Engineer: A phenylalanine on a loop of the target, an archaeal YdhG-like domain-containing protein, lies against tyrosines of our antibody Fv.

The target sequence is: MNMNREELEKKYGQVWDTQELQKDFKVHSFLAPHITCTRKSDNRKGIMMFQHMPRFYFNFIGEDGLTDDNRELKRKIDAGEKVTIREVLGIKNDNDLKEWTKDFIKRNGLEGL

The starting Fv is: VH: QVQLQQSGPGLVKPSGTLSLTCAVSGASISDDSYLSWVRQSPGRGLEWIGGIYYNESPKYSPSLKSRVTMSVDQPKNQFSLHLTSVTAADTAVYYCARLDDINSYWGQGTLVTVSS VL: DIQLTQSPSSLSVSVGDRVTITCRASQAVFIFLAWYQQKPGKAPKLLLYAANMLQSGVPSRFSGSGSGTDFTLTISSLQPEDFATYYCQHADYPSFFGGGTKVEIK

Structure prediction before any mutation:
Amino acid sequence: MNMNREELEKKYGQVWDTQELQKDFKVHSFLAPHITCTRKSDNRKGIMMFQHMPRFYFNFIGEDGLTDDNRELKRKIDAGEKVTIREVLGIKNDNDLKEWTKDFIKRNGLEGL
Amino acid sequence: QVQLQQSGPGLVKPSGTLSLTCAVSGASISDDSYLSWVRQSPGRGLEWIGGIYYNESPKYSPSLKSRVTMSVDQPKNQFSLHLTSVTAADTAVYYCARLDDINSYWGQGTLVTVSS
Amino acid sequence: DIQLTQSPSSLSVSVGDRVTITCRASQAVFIFLAWYQQKPGKAPKLLLYAANMLQSGVPSRFSGSGSGTDFTLTISSLQPEDFATYYCQHADYPSFFGGGTKVEIK
């Protein structure tokens, strides 16, 4: 099941081809379904998923187990900065809100109410 | 459908060289392929031997790197493992593997016995 | 080098049991930890990666937890097809495997 770049971007956000990856990251290993790598801009080590055909890399997760968004959220909370409920829930737009709401209803068994 | 077929001798004399080949069908070997070898023995369990990816030199397990060589023959669509100066500790089932994203493909396994 | 110590080395269990397998690393491996299942005469099959992420096609009864040095694989309700040997792996360069945990029928 292989996606084009646009499909991957919709699902995962930022996407790299091999050339772009090598510019931004140092790759350490390929241990499917991910690579291990270090981002050059801030030396953050983590994993990134990849797809073979076409070859794209996506979904960076740092070694602390956090996405970049969740790491920034944690920084704000630890620093005592104001955060919105949407930031805490990972809701970036109205479509994400609709999907979050559907998932919340499902997780809490509320479909019949 | 990608398949990996292993070949090579199942018996090797001590101090000799273990040589195995993995033939790929259903897909071409390319610079983007990640190719690896793993072995398994009763005494040592599963052991990663090494891997080759994207135009880079092969990476090898630190314990084996002085004795191991991996290579790719793109025209034949094959990749190979060579382990020199073998001892009884190298007796194992050897597997080749190919990683294409969420799919991993494994060879059938080859029992290699090191015996005088 | 990183040593991965699995516990127990084997266990006898019944269908429906909750199974917990541990893997301890000699130094921090962060989230770079994978779990494999292997049946006799077959190549290993990836179950989980990044400590707790479920590989595609793997049943949800499998789960992983842990970080740093101490990790667990849990099977919430063992099924007949789950009798196998399970391995943890340091999924980074250089890579190492644990000694395995054999899950057998009681």

Analyst: That is target Phe30, numbering sequentially along each chain. Every structure here is modelled, so every effect on binding is a prediction, not a measurement.

Engineer: What happens with VH aspartate 101 to alanine plus VL phenylalanine 32 to threonine?

Analyst: VH Asp101 rests against target Gln51 and His52, and VL Phe32 against target Thr36, Lys45, Gly46, Ile47 and Glu63. Computed binding goes down sharply, with no reliable pose. Both side chains shrink, probably leaving gaps, but either could be responsible.

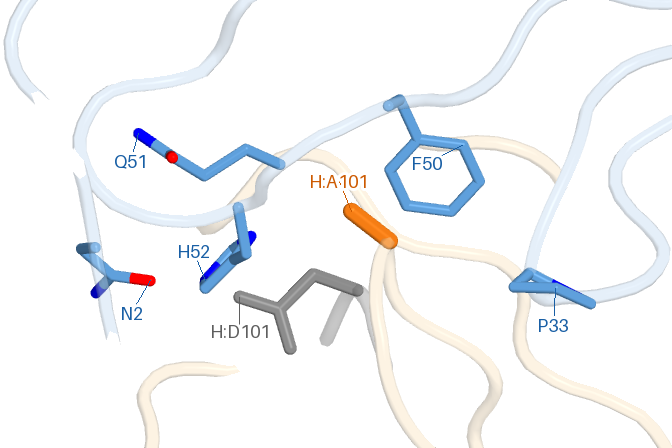
VH aspartate 101 to alanine, overlaid on the earlier pose near target Gln51 and His52, with the old side chain gray, the new orange and the target blue. Only one of the repeated predictions is pictured each time, with dashes for its possible hydrogen bonds; some don't hold up in repeat predictions, and the text doesn't count them.

Engineer: And VH serine 33 to isoleucine?

Analyst: The serine only grazes target His52. Predicted affinity is about unchanged. Isoleucine does settle against His52, but that contact apparently adds little, so the starting design remains the current lead.

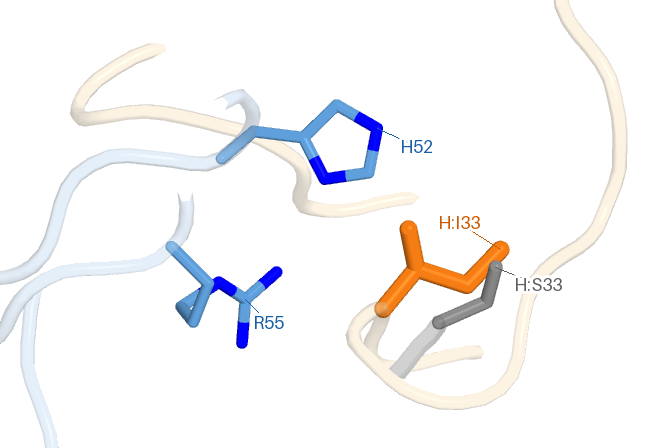
VH serine 33 to isoleucine, beside target His52 and Arg55.

Engineer: What about VL phenylalanine 32 to tyrosine alone?

Analyst: That ring covers target Thr36, Lys45 to Ile47, and Glu63. The modelled interaction gets weaker, and the placement is uncertain. Tyrosine adds only a hydroxyl, which suggests a close fit with little tolerance for a polar tip.

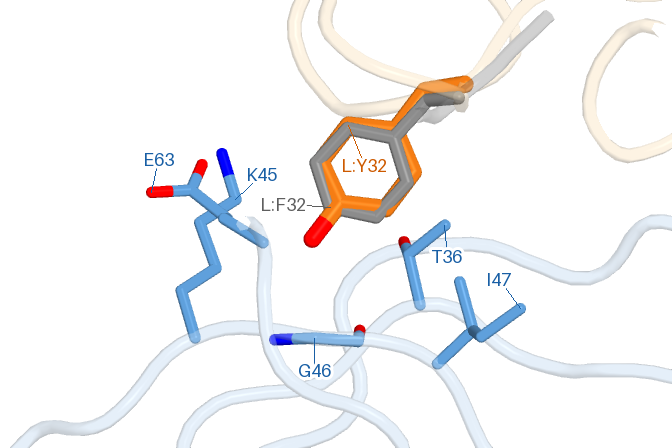
VL phenylalanine 32 to tyrosine, among target Thr36, Lys45, Ile47 and Glu63.

Engineer: How does VL aspartate 92 to histidine fare?

Analyst: This CDR-L3 aspartate hydrogen-bonds to target Ser29 and Thr36 and forms a salt bridge with target Lys45. Predicted affinity is much lower, and no dependable pose emerges. A bulkier, mostly neutral ring probably cannot replace the carboxylate.

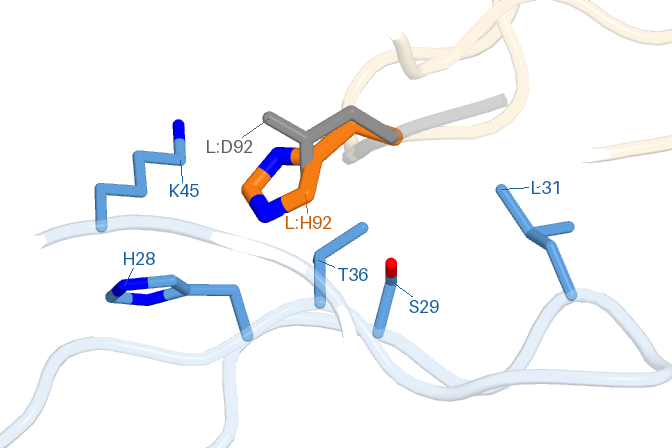
VL aspartate 92 to histidine, overlaid on the earlier pose near target Ser29, Thr36 and Lys45.

Engineer: Nearby, VL serine 95 to arginine?

Analyst: The serine just brushes target Leu31. This design is far inferior by the score and cannot be placed with confidence. A long, charged side chain may be hard to accommodate beside that leucine.

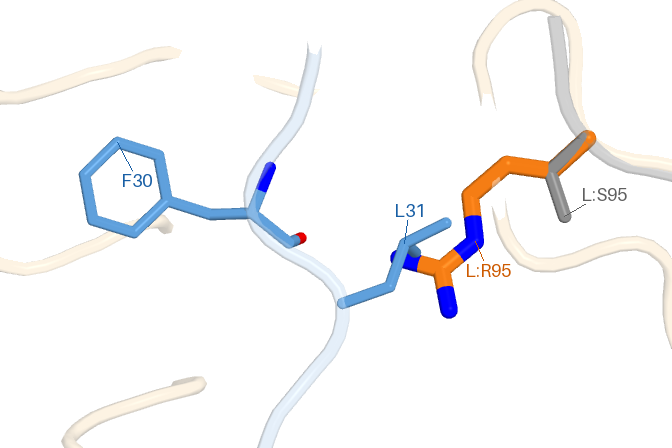
VL serine 95 to arginine, overlaid on the earlier pose near target Phe30 and Leu31.

Engineer: Suppose we combine VL isoleucine 31 to histidine with VL tyrosine 49 to histidine.

Analyst: VL Ile31 touches target Ile47, Glu63 and Gly65, while framework VL Tyr49 lies on target Pro33, His34 and Met49. Computed binding goes down steeply, leaving the pose unresolved. Histidine may cover these partly nonpolar surfaces poorly, though the edits cannot be judged separately.

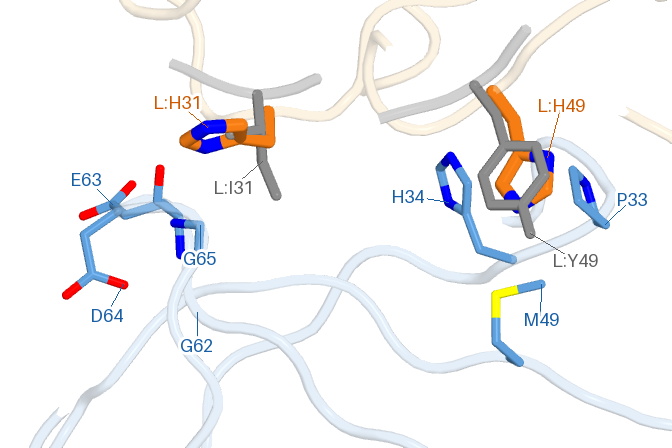
VL isoleucine 31 and tyrosine 49 to histidine, overlaid on the earlier pose near target Pro33, His34 and Glu63.

Engineer: What does VL aspartate 92 to glutamate do?

Analyst: The aspartate links target Ser29, Thr36 and Lys45. With glutamate the modelled interaction gets much weaker, and no trustworthy pose remains. The charge is the same, so I infer that reach matters too: an extra methylene may misplace the carboxylate.

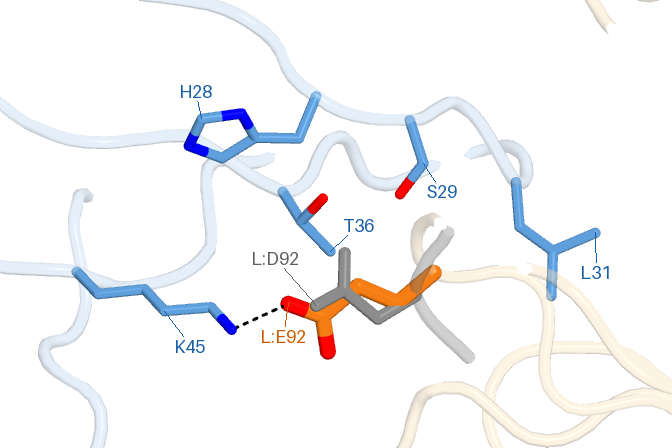
VL aspartate 92 to glutamate, beside target Ser29, Thr36 and Lys45.

Engineer: Consider VH aspartate 32 to leucine with VL phenylalanine 30 to glycine.

Analyst: VH Asp32 lies against target Arg55 and hydrogen-bonds to it through its own backbone. VL Phe30 touches target Glu63. Predicted affinity is far lower, with the arrangement in doubt. Losing a negative charge near arginine could hurt, as could removing the ring.

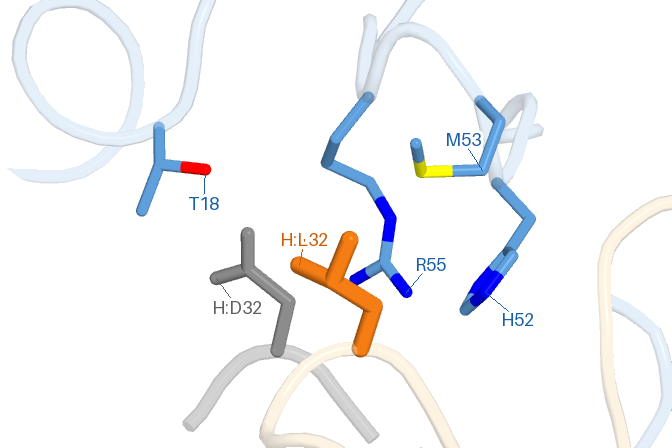
VH aspartate 32 to leucine, near target Thr18, His52 and Arg55.

Engineer: How about VH tyrosine 34 to tryptophan and VH leucine 99 to phenylalanine?

Analyst: VH Tyr34 sits against target Phe30 and hydrogen-bonds to its backbone, and VH Leu99 meets target Ala32. The pair is markedly inferior by the score and yields no convincing pose. Both side chains grow, so one or both may crowd this loop.

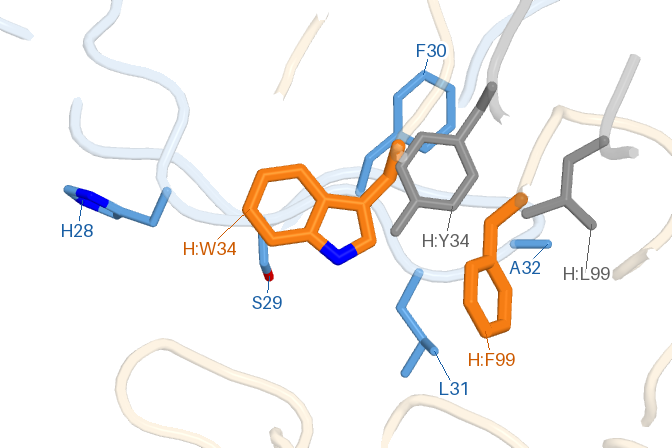
VH tyrosine 34 to tryptophan and leucine 99 to phenylalanine, by target Phe30, Leu31 and Ala32.

Engineer: And VH tyrosine 53 to asparagine with VL phenylalanine 30 to leucine?

Analyst: VH Tyr53 leans on target Phe30, and VL Phe30 on target Glu63. Computed binding goes down, and the model is unsure where the Fv sits. Each edit removes an aromatic face, plausibly at a cost in packing, but neither is isolated.

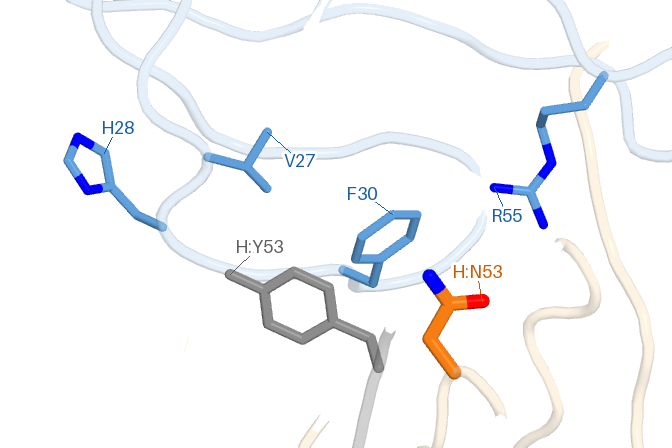
VH tyrosine 53 to asparagine, near target Val27, Phe30 and Arg55.

Engineer: What comes of VL methionine 53 to valine?

Analyst: This CDR-L2 methionine hardly reaches target Ile61. The modelled interaction gets much weaker, without a settled pose. So faint a contact does not explain the drop.

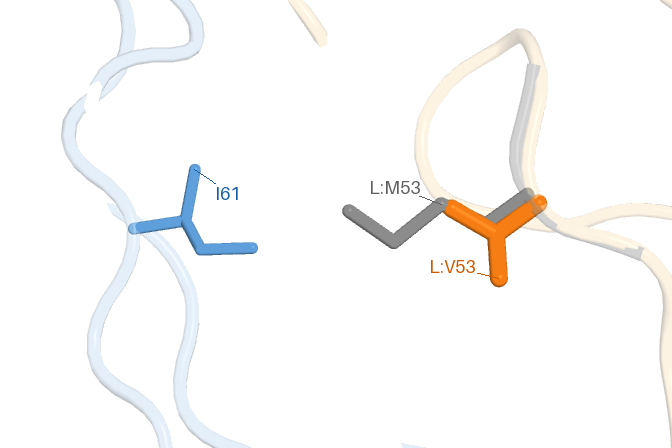
VL methionine 53 to valine, overlaid on the earlier pose near target Ile61.

Engineer: Take VH aspartate 101 to asparagine together with VL phenylalanine 32 to leucine.

Analyst: The aspartate meets target Gln51 and His52, and the ring spans the patch around target Gly46. Predicted affinity is much lower, and no firm pose appears. Either the charge or the flat ring may be needed, though only VL Phe32 has separate evidence of sensitivity.

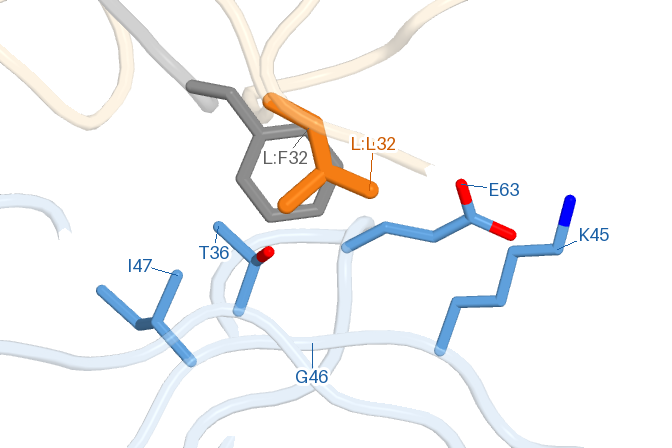
VL phenylalanine 32 to leucine, among target Thr36, Lys45, Gly46 and Ile47.

Engineer: What about VH arginine 98 to lysine plus VL aspartate 92 to glycine?

Analyst: VH Arg98 skims target His52, and VL Asp92 bonds with target Ser29, Thr36 and Lys45. Computed binding goes down heavily, and the placement is unreliable. Glycine cannot make those side-chain bonds, which fits the other replacements there, but the lysine may contribute.

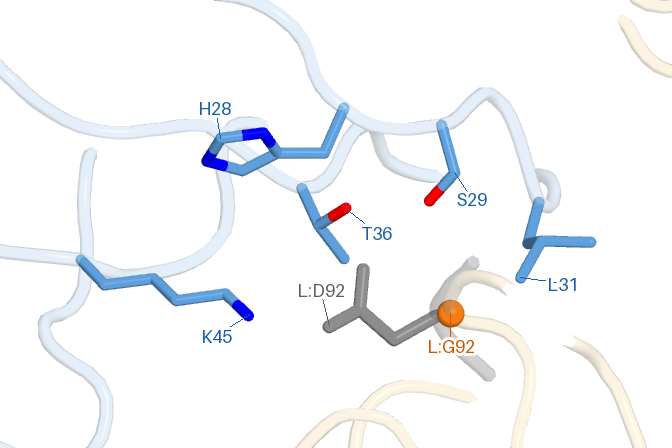
VL aspartate 92 to glycine, overlaid on the earlier pose near target Ser29, Thr36 and Lys45.

Engineer: And VH aspartate 32 to valine with VL tyrosine 49 to asparagine?

Analyst: The aspartate adjoins target Arg55, and the tyrosine covers target Pro33, His34 and Met49. By the score this is greatly inferior, with no clear pose. Charge near the arginine or a broad ring over the proline may matter, but neither position is tested alone.

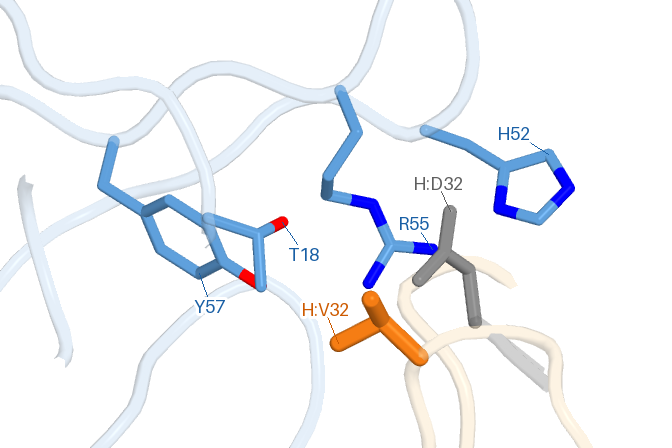
VH aspartate 32 to valine, near target Thr18, Arg55 and Tyr57.

Engineer: How do VH serine 36 to tyrosine and VL phenylalanine 30 to histidine fare?

Analyst: VH Ser36 has no consistent target contact, and VL Phe30 rests on target Glu63. Predicted affinity is higher, and this becomes the current lead, carrying both edits. VL His30 keeps the Glu63 contact, VH Tyr36 makes no lasting one, and VH Leu99 now reaches target Phe30. A polar ring may suit the glutamate, or the tyrosine may shift its neighbours, so neither gets sole credit.

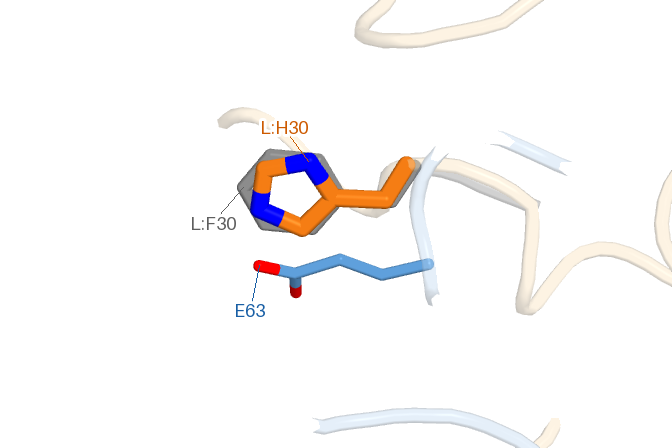
VL phenylalanine 30 to histidine, beside target Glu63.

Engineer: On that lead, what about VH tyrosine 34 to phenylalanine?

Analyst: The tyrosine touches target Phe30 and hydrogen-bonds to its backbone. Computed binding goes up, so the edit joins the current lead. The hydrogen bond is gone, but the ring now contacts target Ile35 and Phe50 as well as Phe30. Meanwhile VH Lys59 trades its bond to the target His28 backbone for packing, VH Leu99 leaves target Phe30, and VH Ile102 leaves target Pro33. Shedding the hydroxyl probably lets the ring nestle into a hydrophobic cluster, where tryptophan may be too large.

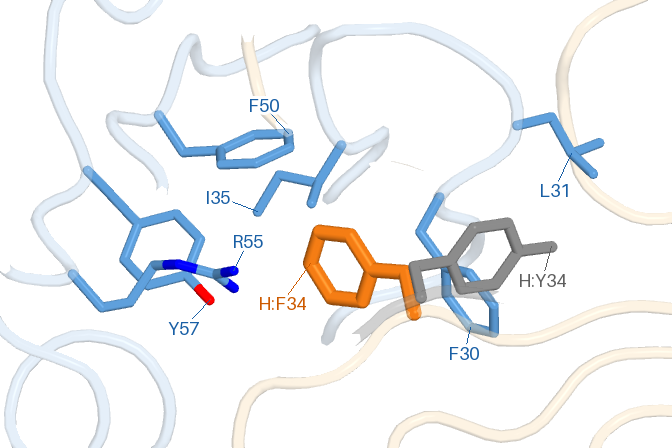
VH tyrosine 34 to phenylalanine, among target Phe30, Ile35 and Phe50.

Engineer: And VH leucine 99 to tyrosine with VL glutamine 55 to tyrosine?

Analyst: In the current lead, VH Leu99 fits against target Ala32, Pro33 and Phe50, while VL Gln55 scarcely meets Pro33. The modelled interaction gets weaker, so neither edit is kept. VL Tyr55 gains packing on target Pro33 and VL Asp92 regains a bond to target Ser29, but VH Tyr99 retains only target Ala32 and VH Lys59 loses target His28. A ring may fit worse than leucine here, as the earlier phenylalanine hints, although both come with another edit.

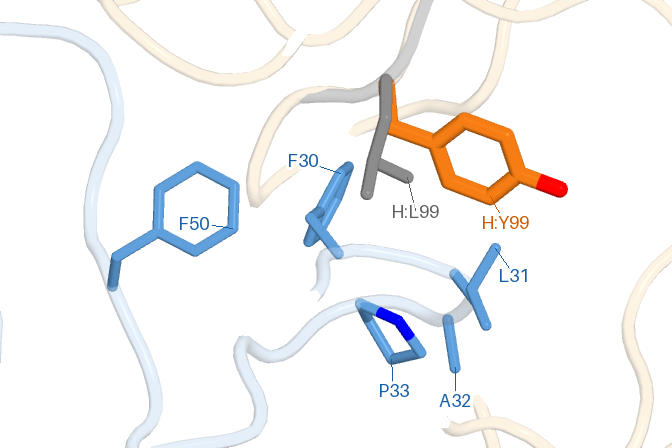
VH leucine 99 to tyrosine, near target Ala32, Pro33 and Phe50.

Engineer: Which design is best overall?

Analyst: The one with VH serine 36 to tyrosine, VH tyrosine 34 to phenylalanine and VL phenylalanine 30 to histidine. Its predicted affinity is far higher than at the start, with moderate confidence in the interface.

Its sequence is: VH: QVQLQQSGPGLVKPSGTLSLTCAVSGASISDDSFLYWVRQSPGRGLEWIGGIYYNESPKYSPSLKSRVTMSVDQPKNQFSLHLTSVTAADTAVYYCARLDDINSYWGQGTLVTVSS VL: DIQLTQSPSSLSVSVGDRVTITCRASQAVHIFLAWYQQKPGKAPKLLLYAANMLQSGVPSRFSGSGSGTDFTLTISSLQPEDFATYYCQHADYPSFFGGGTKVEIK

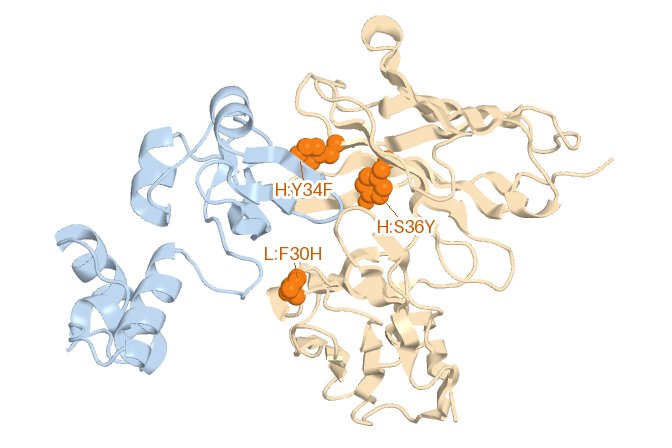
The final complex, with the target pale blue, the Fv pale orange and the changed side chains as orange spheres.

Engineer: So what does this target want from a binder?

Analyst: The predictions favor hydrophobic packing around its Phe30 loop: phenylalanine at VH 34 against target Phe30, Ile35 and Phe50, and probably leucine at VH 99 against target Ala32, Pro33 and Phe50. They also favor phenylalanine at VL 32 over the target Gly46 patch, and the short, charged aspartate at VL 92 for target Thr36 and Lys45.

Support from paired edits is less certain. It points to keeping VH Asp32 by target Arg55, VH Asp101 by target His52, VH Tyr53 on target Phe30, VL Ile31 on target Ile47 and VL Tyr49 on target Pro33, and to VL His30 by target Glu63 together with VH Tyr36.

The models argue against hydroxyls on the rings at VH 34 and VL 32, a longer or uncharged residue at VL 92, arginine at VL 95, valine at VL 53 and, tentatively, bulkier rings crowding the target's Phe30 loop.